# Nanobody replacements at the surface of holo-[acyl-carrier-protein] synthase

The nanobody covers a mixed surface on holo-[acyl-carrier-protein] synthase from Bacillales. Helices supply a hydrophobic patch bordered by arginines, while a strand, a glycine-containing loop and nearby acidic side chains complete the site.

Target sequence: MIKGIGLDMIDLERVKQVVEKNPRFIERVLTEKEIKQFEKYEGNRKIEFLAGRFAAKEAYAKANGTGFGKHLSFTDVEILQVEDGRPHVTLPVKSGENVFVSITHTARSAAAQVIIEI

Starting nanobody: EVQLLESGGGLVQPGGSLRLSCAASGFTVDDYRMSWVRQAPGKGPEWVSGIDSFFGDTYYARSVKGRFTISRDNSKNTLYLQMNSLRAEDTAVYYCARERYVGGGRFGLENVDYRGQGTLVTVSS

Structure prediction before any mutation:
């Protein structure tokens, strides 16, 4: 049974400008483990990774039905690449839920979809 | 220690203008969703305007849209509310408020973790 579906999209240029102006954005959005993956990329790939994770976490909050707030922050959601390079939601862990994520990019945008199945 | 200090309130005639300031300390205003909330005498608090963390998108209650402008100056760590075309119903104590979360959902009083002491705006003939 599908609990919820979330979709989000963000401009890469907007993310790039935010990072340049205030690099604390990175640690406000990414977990420590995600930062380690982020740091392996260079140039535009860093921005694509960060924008993709931002969009995916927004999509998770929509699929969860709560949005972000006192019960859920960006760093409570963790999405890591596994050996084949696919993203997997590793946090939060909720018994009885299966969480699926897909992330894509164009030259200008990152988009993500999250489905929560119970 | 997080502190928010509002200033710029006062007595103004209908149709007049005021600019409110909120000096912030203990955090960077750019990192948080920031709001102006007002409370008229004998009424509950009302959200007025907000500015999103990092990206800086601005939002307004219908009652003030087109008349009020929220902004921030990160070099001074200060939030502003420019109020034009003031009306008697704008009379209230105005509070600067920080929301605890980065982006995502809608602005709301339930997300406020700090607010200041307020500054009184009186719109009267």
């Amino acid at each position: 049974m599908i609990k919820g579906i979330g979709l989000d999209m963000i401009d890469l240029e907007r993310v790039k400008q935010v990072v340049e102006k205030n690099p604390r954005f990175i640690e406000r959005v990414l977990t420590e483990k995600e930062i380690k993956q982020f740091e392996k990329y260079e140039g535009n790939r860093k921005i694509e990774f960060l924008a993709g994770r931002f969009a995916a976490k927004e999509a998770y909050a929509k699929a969860n039905g709560t949005g972000f707030g006192k019960h859920l922050s960006f760093t409570d959601v963790e999405i890591l690449q596994v050996e084949d390079g696919r993203p997997h939601v590793t946090l939060p862990v909720k018994s009885g839920e299966n969480v699926f994520v897909s992330i894509t990019h164009t030259a200008r945008s990152a988009a993500a979809q999250v489905i929560i199945e119970i | 220690e997080v502190q928010l200090l509002e200033s710029g309130g006062g007595l103004v005639q209908p149709g007049g203008s005021l600019r409110l300031s909120c000096a912030a300390s203990g955090f960077t205003v750019d990192d948080y969703r920031m709001s102006w909330v007002r409370q008229a005498p004998g009424k509950g608090p009302e959200w007025v305007s907000g500015i999103d963390s990092f990206f800086g998108d601005t939002y307004y209650a219908r009652s003030v849209k087109g008349r009020f402008t929220i902004s921030r100056d990160n070099s001074k760590n200060t939030l502003y509310l420019q109020m034009n075309s003031l009306r008697a119903e704008d009379t209230a104590v105005y509070y600067c408020a920080r929301e605890r979360y980065v982006g995502g959902g809608r602005f709301g009083l339930e997300n406020v973790d700090y607010r200041g002491q307020g500054t009184l705006v009186t719109v009267s003939s």

All structures here, and all verdicts on whether binding improves, weakens or holds, are computed rather than measured. Numbering runs sequentially along each chain and follows no antibody scheme. Target residues are labelled as such, and all others belong to the binder. Each round starts from the parent, the best design so far.

## Round 1: F55E/Y101D

Phe55 in CDR2 rests against target Ile10, Arg14, Val18, Phe25 and Phe54. Tyr101 in CDR3 lies along target Gly69 and Lys70, hydrogen bonding to the lysine's backbone. Making both acidic gives a variant that greatly underperforms the starting design in silico and is dropped.

No reliable pose emerges. Burying a carboxylate in the hydrophobic patch is probably costly, though either replacement could be responsible.

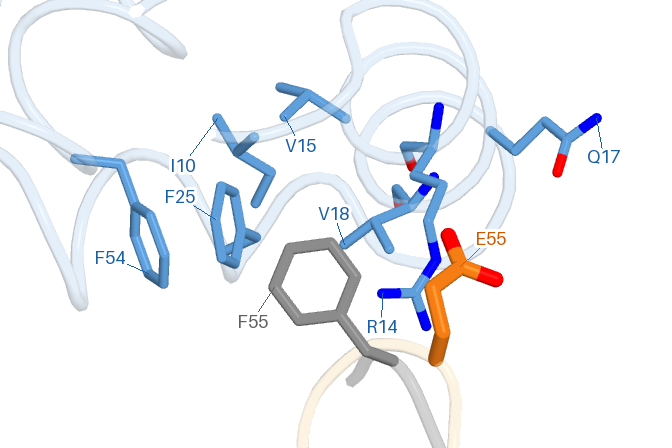
F55E laid onto the parent's pose, with the old side chain gray, the new one orange and target residues, including Ile10, Val18 and Phe25, blue. Each close-up shows one of several predicted models, with close polar atoms joined by dashes; some don't hold up in repeat predictions, and the text doesn't count them.

## Round 2: Y101G/G104R

Tyr101 gives up the ring that lies on target Gly69 and Lys70, and Gly104, which only grazes target Glu58 and Phe68, becomes arginine. The pair outperforms the parent in silico and is carried forward.

Arg104 forms salt bridges with target Asp8 and Glu58, and its backbone also bonds to that glutamate. Gly101 merely brushes target Arg28. Elsewhere, Arg33 bonds to the backbone of target Phe68, the Phe55 backbone bonds to target Arg14, and Arg100 meets target Gly69. Charge pairing is a plausible source of the gain, but this round does not separate the replacements.

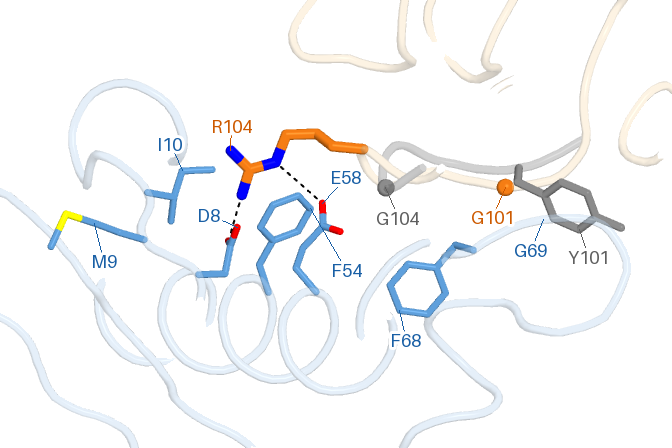
Y101G/G104R with target Asp8, Met9, Glu58 and Phe68.

## Round 3: E110D

Glu110 in CDR3, in marginal contact with target Lys70, is shortened to aspartate. The variant roughly matches the parent in silico and is not kept.

Asp110 is just as peripheral, which probably explains the tolerance. Tyr32 loses its packing against target Arg28 at no evident cost.

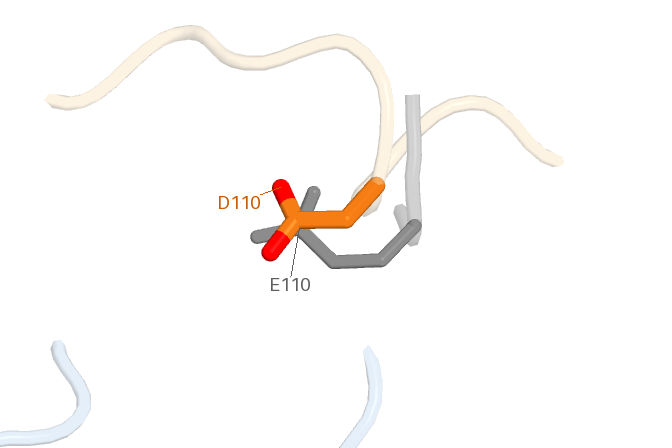
E110D, with no target residue near enough to draw.

## Round 4: D30E

Asp30 in CDR1, which hydrogen bonds to target Asn22, is lengthened to glutamate. Performance in silico is about level, so the parent stays.

Glu30 forms a salt bridge with target Lys21 instead, and binder Phe54 loses contact with target Arg24. One polar contact seems to substitute for another.

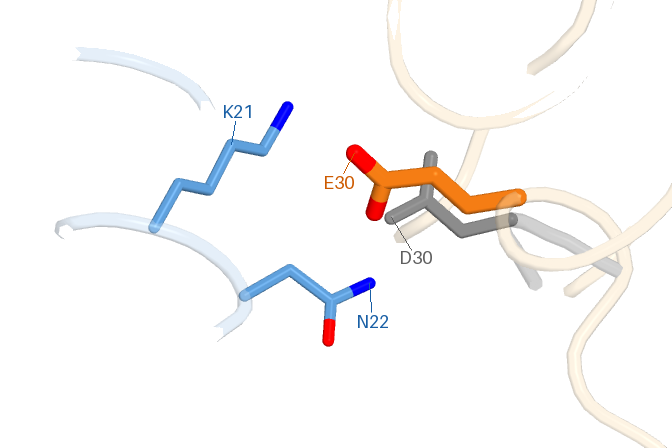
D30E beside target Lys21 and Asn22.

## Round 5: F55V/V102M

Valine replaces Phe55 in the hydrophobic patch, and methionine replaces Val102, a CDR3 residue touching target Arg28 and Phe74. This design underperforms in silico by a wide margin and is discarded.

It cannot be placed confidently on the target. Valine may be too short to fill the ring's space, although the longer methionine could also interfere.

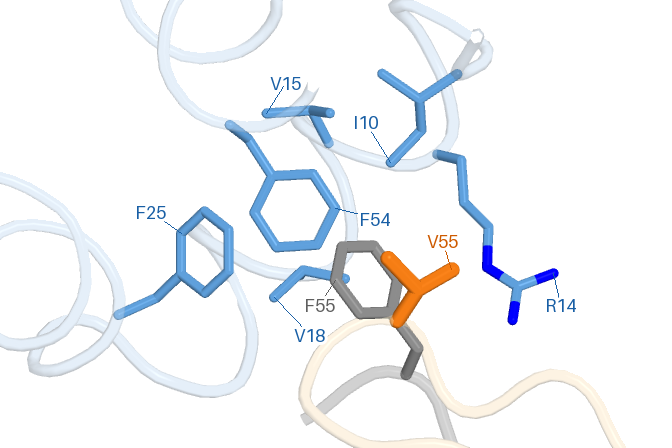
F55V among target Ile10, Val18, Phe25 and Phe54.

## Round 6: D30E/S53G

Asp30, bonded to target Asn22, again becomes glutamate, while Ser53 in CDR2, which has no persistent target contact, becomes glycine. In silico the combination underperforms, and the parent is retained.

Glu30 keeps the bond to target Asn22, but Asp31 loses its own. Since D30E alone is neutral, suspicion falls on S53G. Glycine makes no steady contact either, but it may loosen the loop carrying binder Phe54 and Phe55.

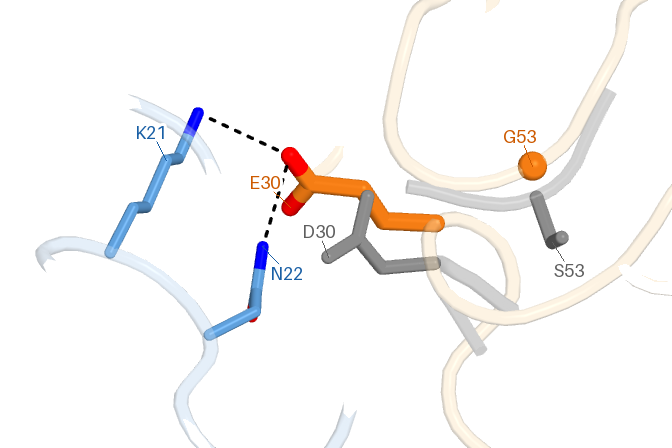
D30E/S53G with target Lys21 and Asn22.

## Round 7: F55L/R104H

Phe55 in the hydrophobic patch becomes leucine, and Arg104, paired with target Asp8 and Glu58, becomes histidine. The result heavily underperforms in silico and is set aside.

Leu55 still touches target Ile10, Arg14 and Phe54 but misses target Val18 and Phe25. His104 stays against target Glu58 without the salt bridges, as expected of a shorter, mostly neutral side chain. Both losses probably matter.

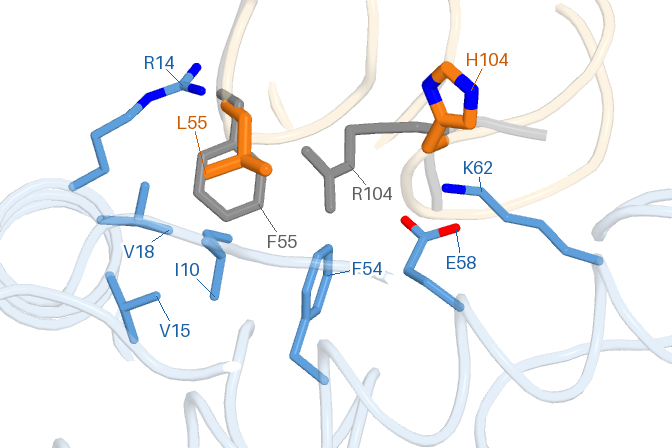
F55L/R104H with target Ile10, Arg14, Phe54 and Glu58.

## Round 8: Y32Q/D57Q

Tyr32 in CDR1 leans on target Arg28, and Asp57 in CDR2 forms a salt bridge with target Arg14. With glutamine at both positions, the design greatly underperforms in silico, leaving the parent in place.

Gln32 scarcely reaches target Arg28, and Gln57 has no lasting contact. Because the Tyr32 contact disappears harmlessly in round 3, the lost salt bridge is the likelier cause, though it is not tested alone.

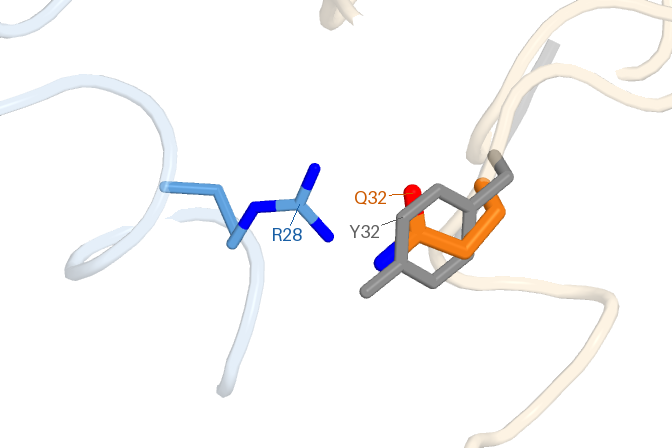
Y32Q beside target Arg28.

## Round 9: V102S/G105Y

Val102, against target Arg28 and Phe74, becomes serine, and Gly105, with no steady contact, becomes tyrosine. The variant is on a par with the parent in silico and is not adopted.

Ser102 still touches target Phe74, and Tyr105 reaches target Ala61, Lys62 and Gly67. CDR2 gains contacts with target Arg28 and Val29, but CDR1 loses its bonds to target Asn22 and its Tyr32 packing. The gains and losses may cancel.

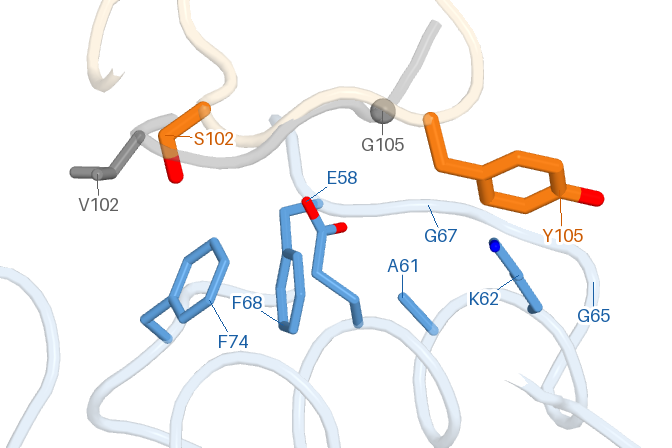
V102S/G105Y with target Ala61, Lys62, Gly67 and Phe74.

## Round 10: D31G/F55Y/N111I

Asp31 in CDR1 engages target Asn22, Arg24 and Arg28, Phe55 fills the hydrophobic patch, and Asn111 in CDR3 contacts target Gly69 and Lys70. Replaced by glycine, tyrosine and isoleucine respectively, they give a design that severely underperforms in silico and is dropped.

The pose is too uncertain to interpret. Lost polar contacts and a hydroxyl forced into nonpolar surroundings are both plausible causes.

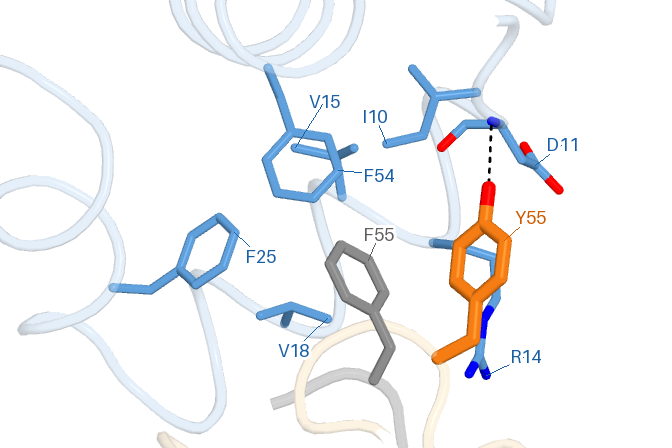
F55Y among target Ile10, Asp11, Val15 and Phe25.

## Round 11: D30E/G101Y

Glutamate replaces Asp30 at target Asn22, and Gly101, barely in reach of target Arg28, reverts to tyrosine. Little changes in silico, and the parent stands.

The pose shifts, with Tyr101 now bonding to target Glu58 and lying against target Phe68 and Phe74. Asp31 gains a salt bridge with target Arg28 but loses target Asn22, and Tyr32 and Arg33 also lose contacts, perhaps offsetting the gains. That tyrosine returns without penalty suggests G104R drives the result of round 2.

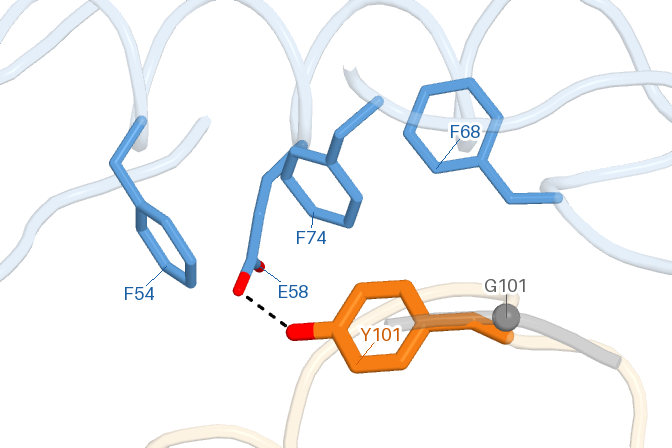
G101Y with target Glu58, Phe68 and Phe74, the old binder laid onto the new pose.

## Round 12: F54M

Binder Phe54 in CDR2, which touches target Val18, Asn22, Arg24, Phe25 and Arg28, becomes methionine. This single replacement underperforms in silico by a large margin and is rejected.

Met54 keeps target Phe25 and Arg28 and reaches target Phe74, but gives up the rest. Asp30 also loses its bond to target Asn22. Hydrophobicity alone appears insufficient here, probably because a flat, rigid ring fits among aromatic and arginine side chains better than a flexible chain does.

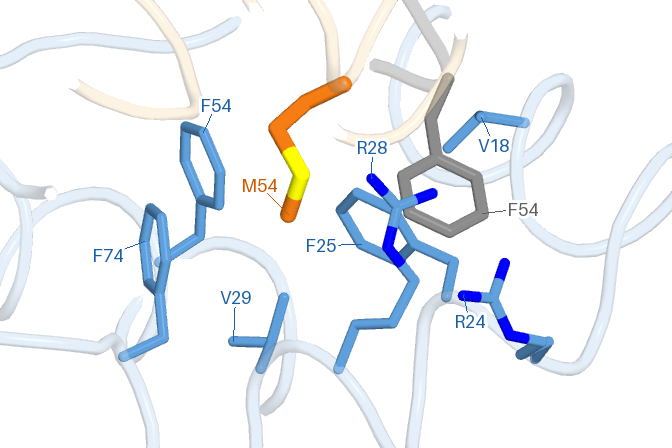
F54M among target Val18, Phe25, Arg28 and Phe74.

## Round 13: D31G/Y32A/R100S

Smaller residues replace Asp31, bonded to target Asn22, Arg24 and Arg28; Tyr32, resting on target Arg28; and Arg100 in CDR3, lying along target Gly69 and Lys70. The variant underperforms in silico and is not kept.

Gly31 retains only the backbone bond to target Arg28, Ala32 loses contact, and Ser100 bonds to the backbone of target Lys70. A weaker CDR1 hold on the target's arginines is a reasonable explanation, though no replacement is isolated.

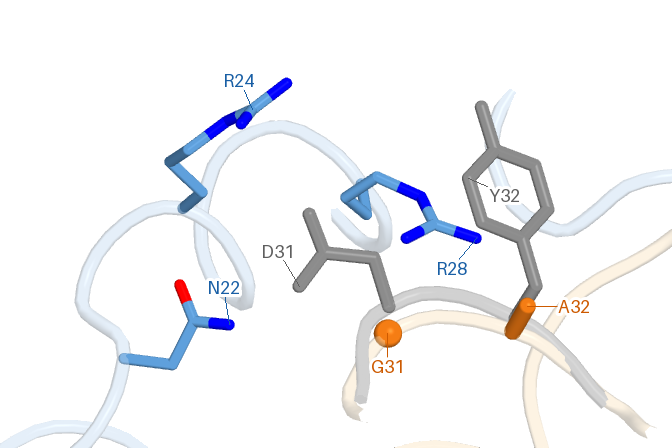
D31G/Y32A with target Asn22, Arg24 and Arg28.

## Round 14: D30E/R100L/G101Y

Asp30 at target Asn22 becomes glutamate, Arg100 on target Gly69 and Lys70 becomes leucine, and Gly101 near target Arg28 becomes tyrosine. Together they outperform the parent in silico, and all are carried forward.

Glu30 rests on target Asn22 and Leu100 on target Lys70. Tyr101 bonds to target Glu58 and packs against target Phe68 and Phe74, while Phe55 adds target Val15. Only R100L distinguishes this design from the neutral one in round 11, so leucine makes the difference in this background. It may preserve packing against the lysine while removing repulsion between positive charges.

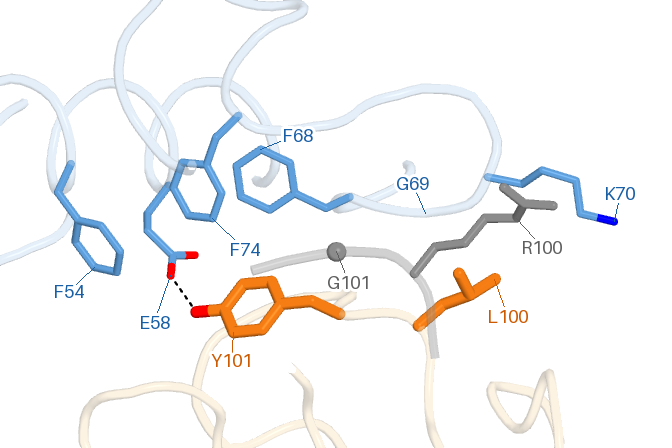
R100L/G101Y with target Glu58, Phe68, Lys70 and Phe74.

## Round 15: F54Y/F55Y/R104N

Binder Phe54 and Phe55, which share target Val18 and Phe25, both become tyrosine. Arg104, now engaging target Asp8 and the backbone of target Met9, becomes asparagine. In silico the design greatly underperforms the parent, which is retained.

There is no dependable pose. Added hydroxyls in the hydrophobic patch and the missing positive charge could each contribute.

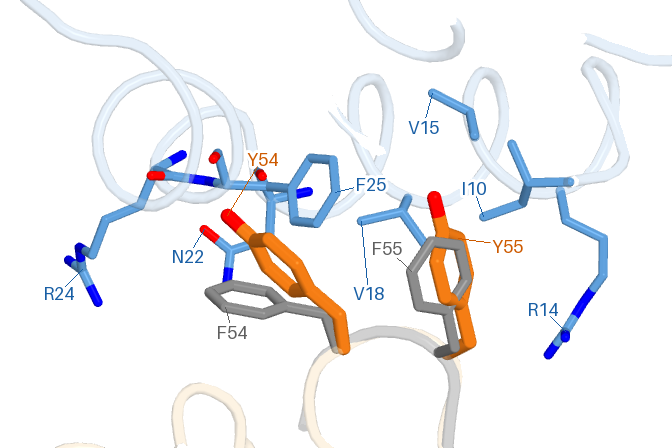
F54Y/F55Y laid onto the parent's pose, with target Ile10, Val18, Asn22 and Phe25.

## Round 16: R33N

Arg33 in CDR1, which has no stable target contact in this parent, becomes asparagine. The variant outperforms in silico and becomes the parent.

Asn33 has no stable contact either, although Tyr101 gains a backbone-to-backbone hydrogen bond with target Gly69. Direct contacts do not explain the gain, which may come from a change in how CDR3 sits.

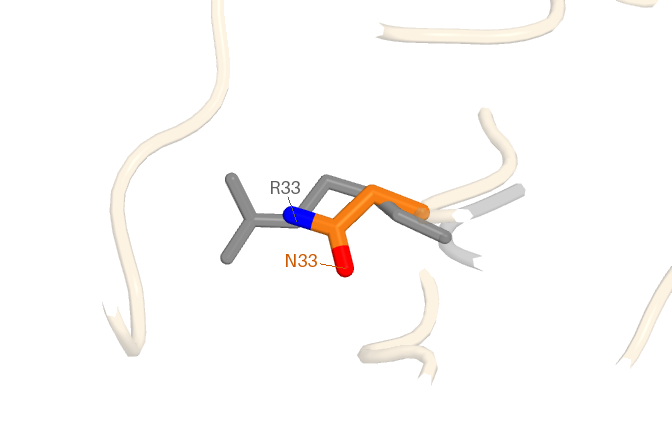
R33N, with no target residue close enough to show.

## Round 17: E30D/F55I/Y101R

Glu30, bonded to target Asn22, reverts to aspartate, and Phe55 in the hydrophobic patch becomes isoleucine. Arginine replaces Tyr101, which contacts target Glu58, Phe68, Gly69 and Phe74. The combination sharply underperforms in silico and is discarded.

Asp30 and Arg101 form salt bridges with target Arg28 and Glu58 respectively. However, Ile55 misses target Val15 and Val18, Asp31 loses its salt bridge with target Arg24, and both Asp31 and Ser53 lose hydrogen bonds to target Arg28. The new charge pairs apparently cannot make up for these losses.

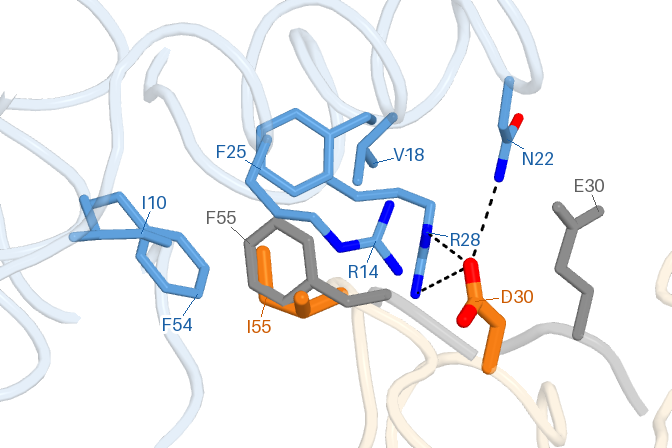
E30D/F55I with target Ile10, Val18, Asn22 and Arg28.

## The resulting design: D30E/R33N/R100L/G104R

The best design is that of round 16, which far outperforms the starting nanobody in silico and has a confidently predicted interface. Tyr101, removed and later restored, matches the starting sequence.

Final nanobody: EVQLLESGGGLVQPGGSLRLSCAASGFTVEDYNMSWVRQAPGKGPEWVSGIDSFFGDTYYARSVKGRFTISRDNSKNTLYLQMNSLRAEDTAVYYCARELYVGRGRFGLENVDYRGQGTLVTVSS

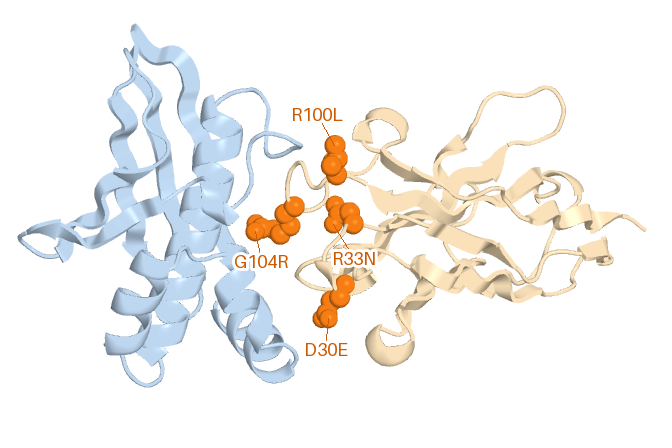
The whole final complex, with the target pale blue, the binder pale orange and side chains that differ from the start as orange spheres.

## What the predictions favor

The predictions favor phenylalanine at binder positions 54 and 55, covering the patch formed by target Ile10, Val15, Val18, Phe25, Val29 and Phe54. The evidence at position 54 includes a single replacement. At position 55, every design with glutamate, valine, leucine, isoleucine or tyrosine fares far worse, though each carries other changes.

Around this core they favor complementary charges: Asp31 facing target Arg24 and Arg28, Asp57 facing target Arg14, and Arg104 facing target Asp8. Leucine is preferred to arginine at position 100, beside target Lys70, and asparagine to arginine at position 33. Tyr101 suits target Glu58, Phe68 and Phe74, although its separate benefit is unproven. Positions 30 and 110 accept either acidic residue.

For predicted binding, the changes to avoid are shrinking the CDR2 rings or making them polar, neutralizing the charged partners around them, and putting glycine in place of Ser53.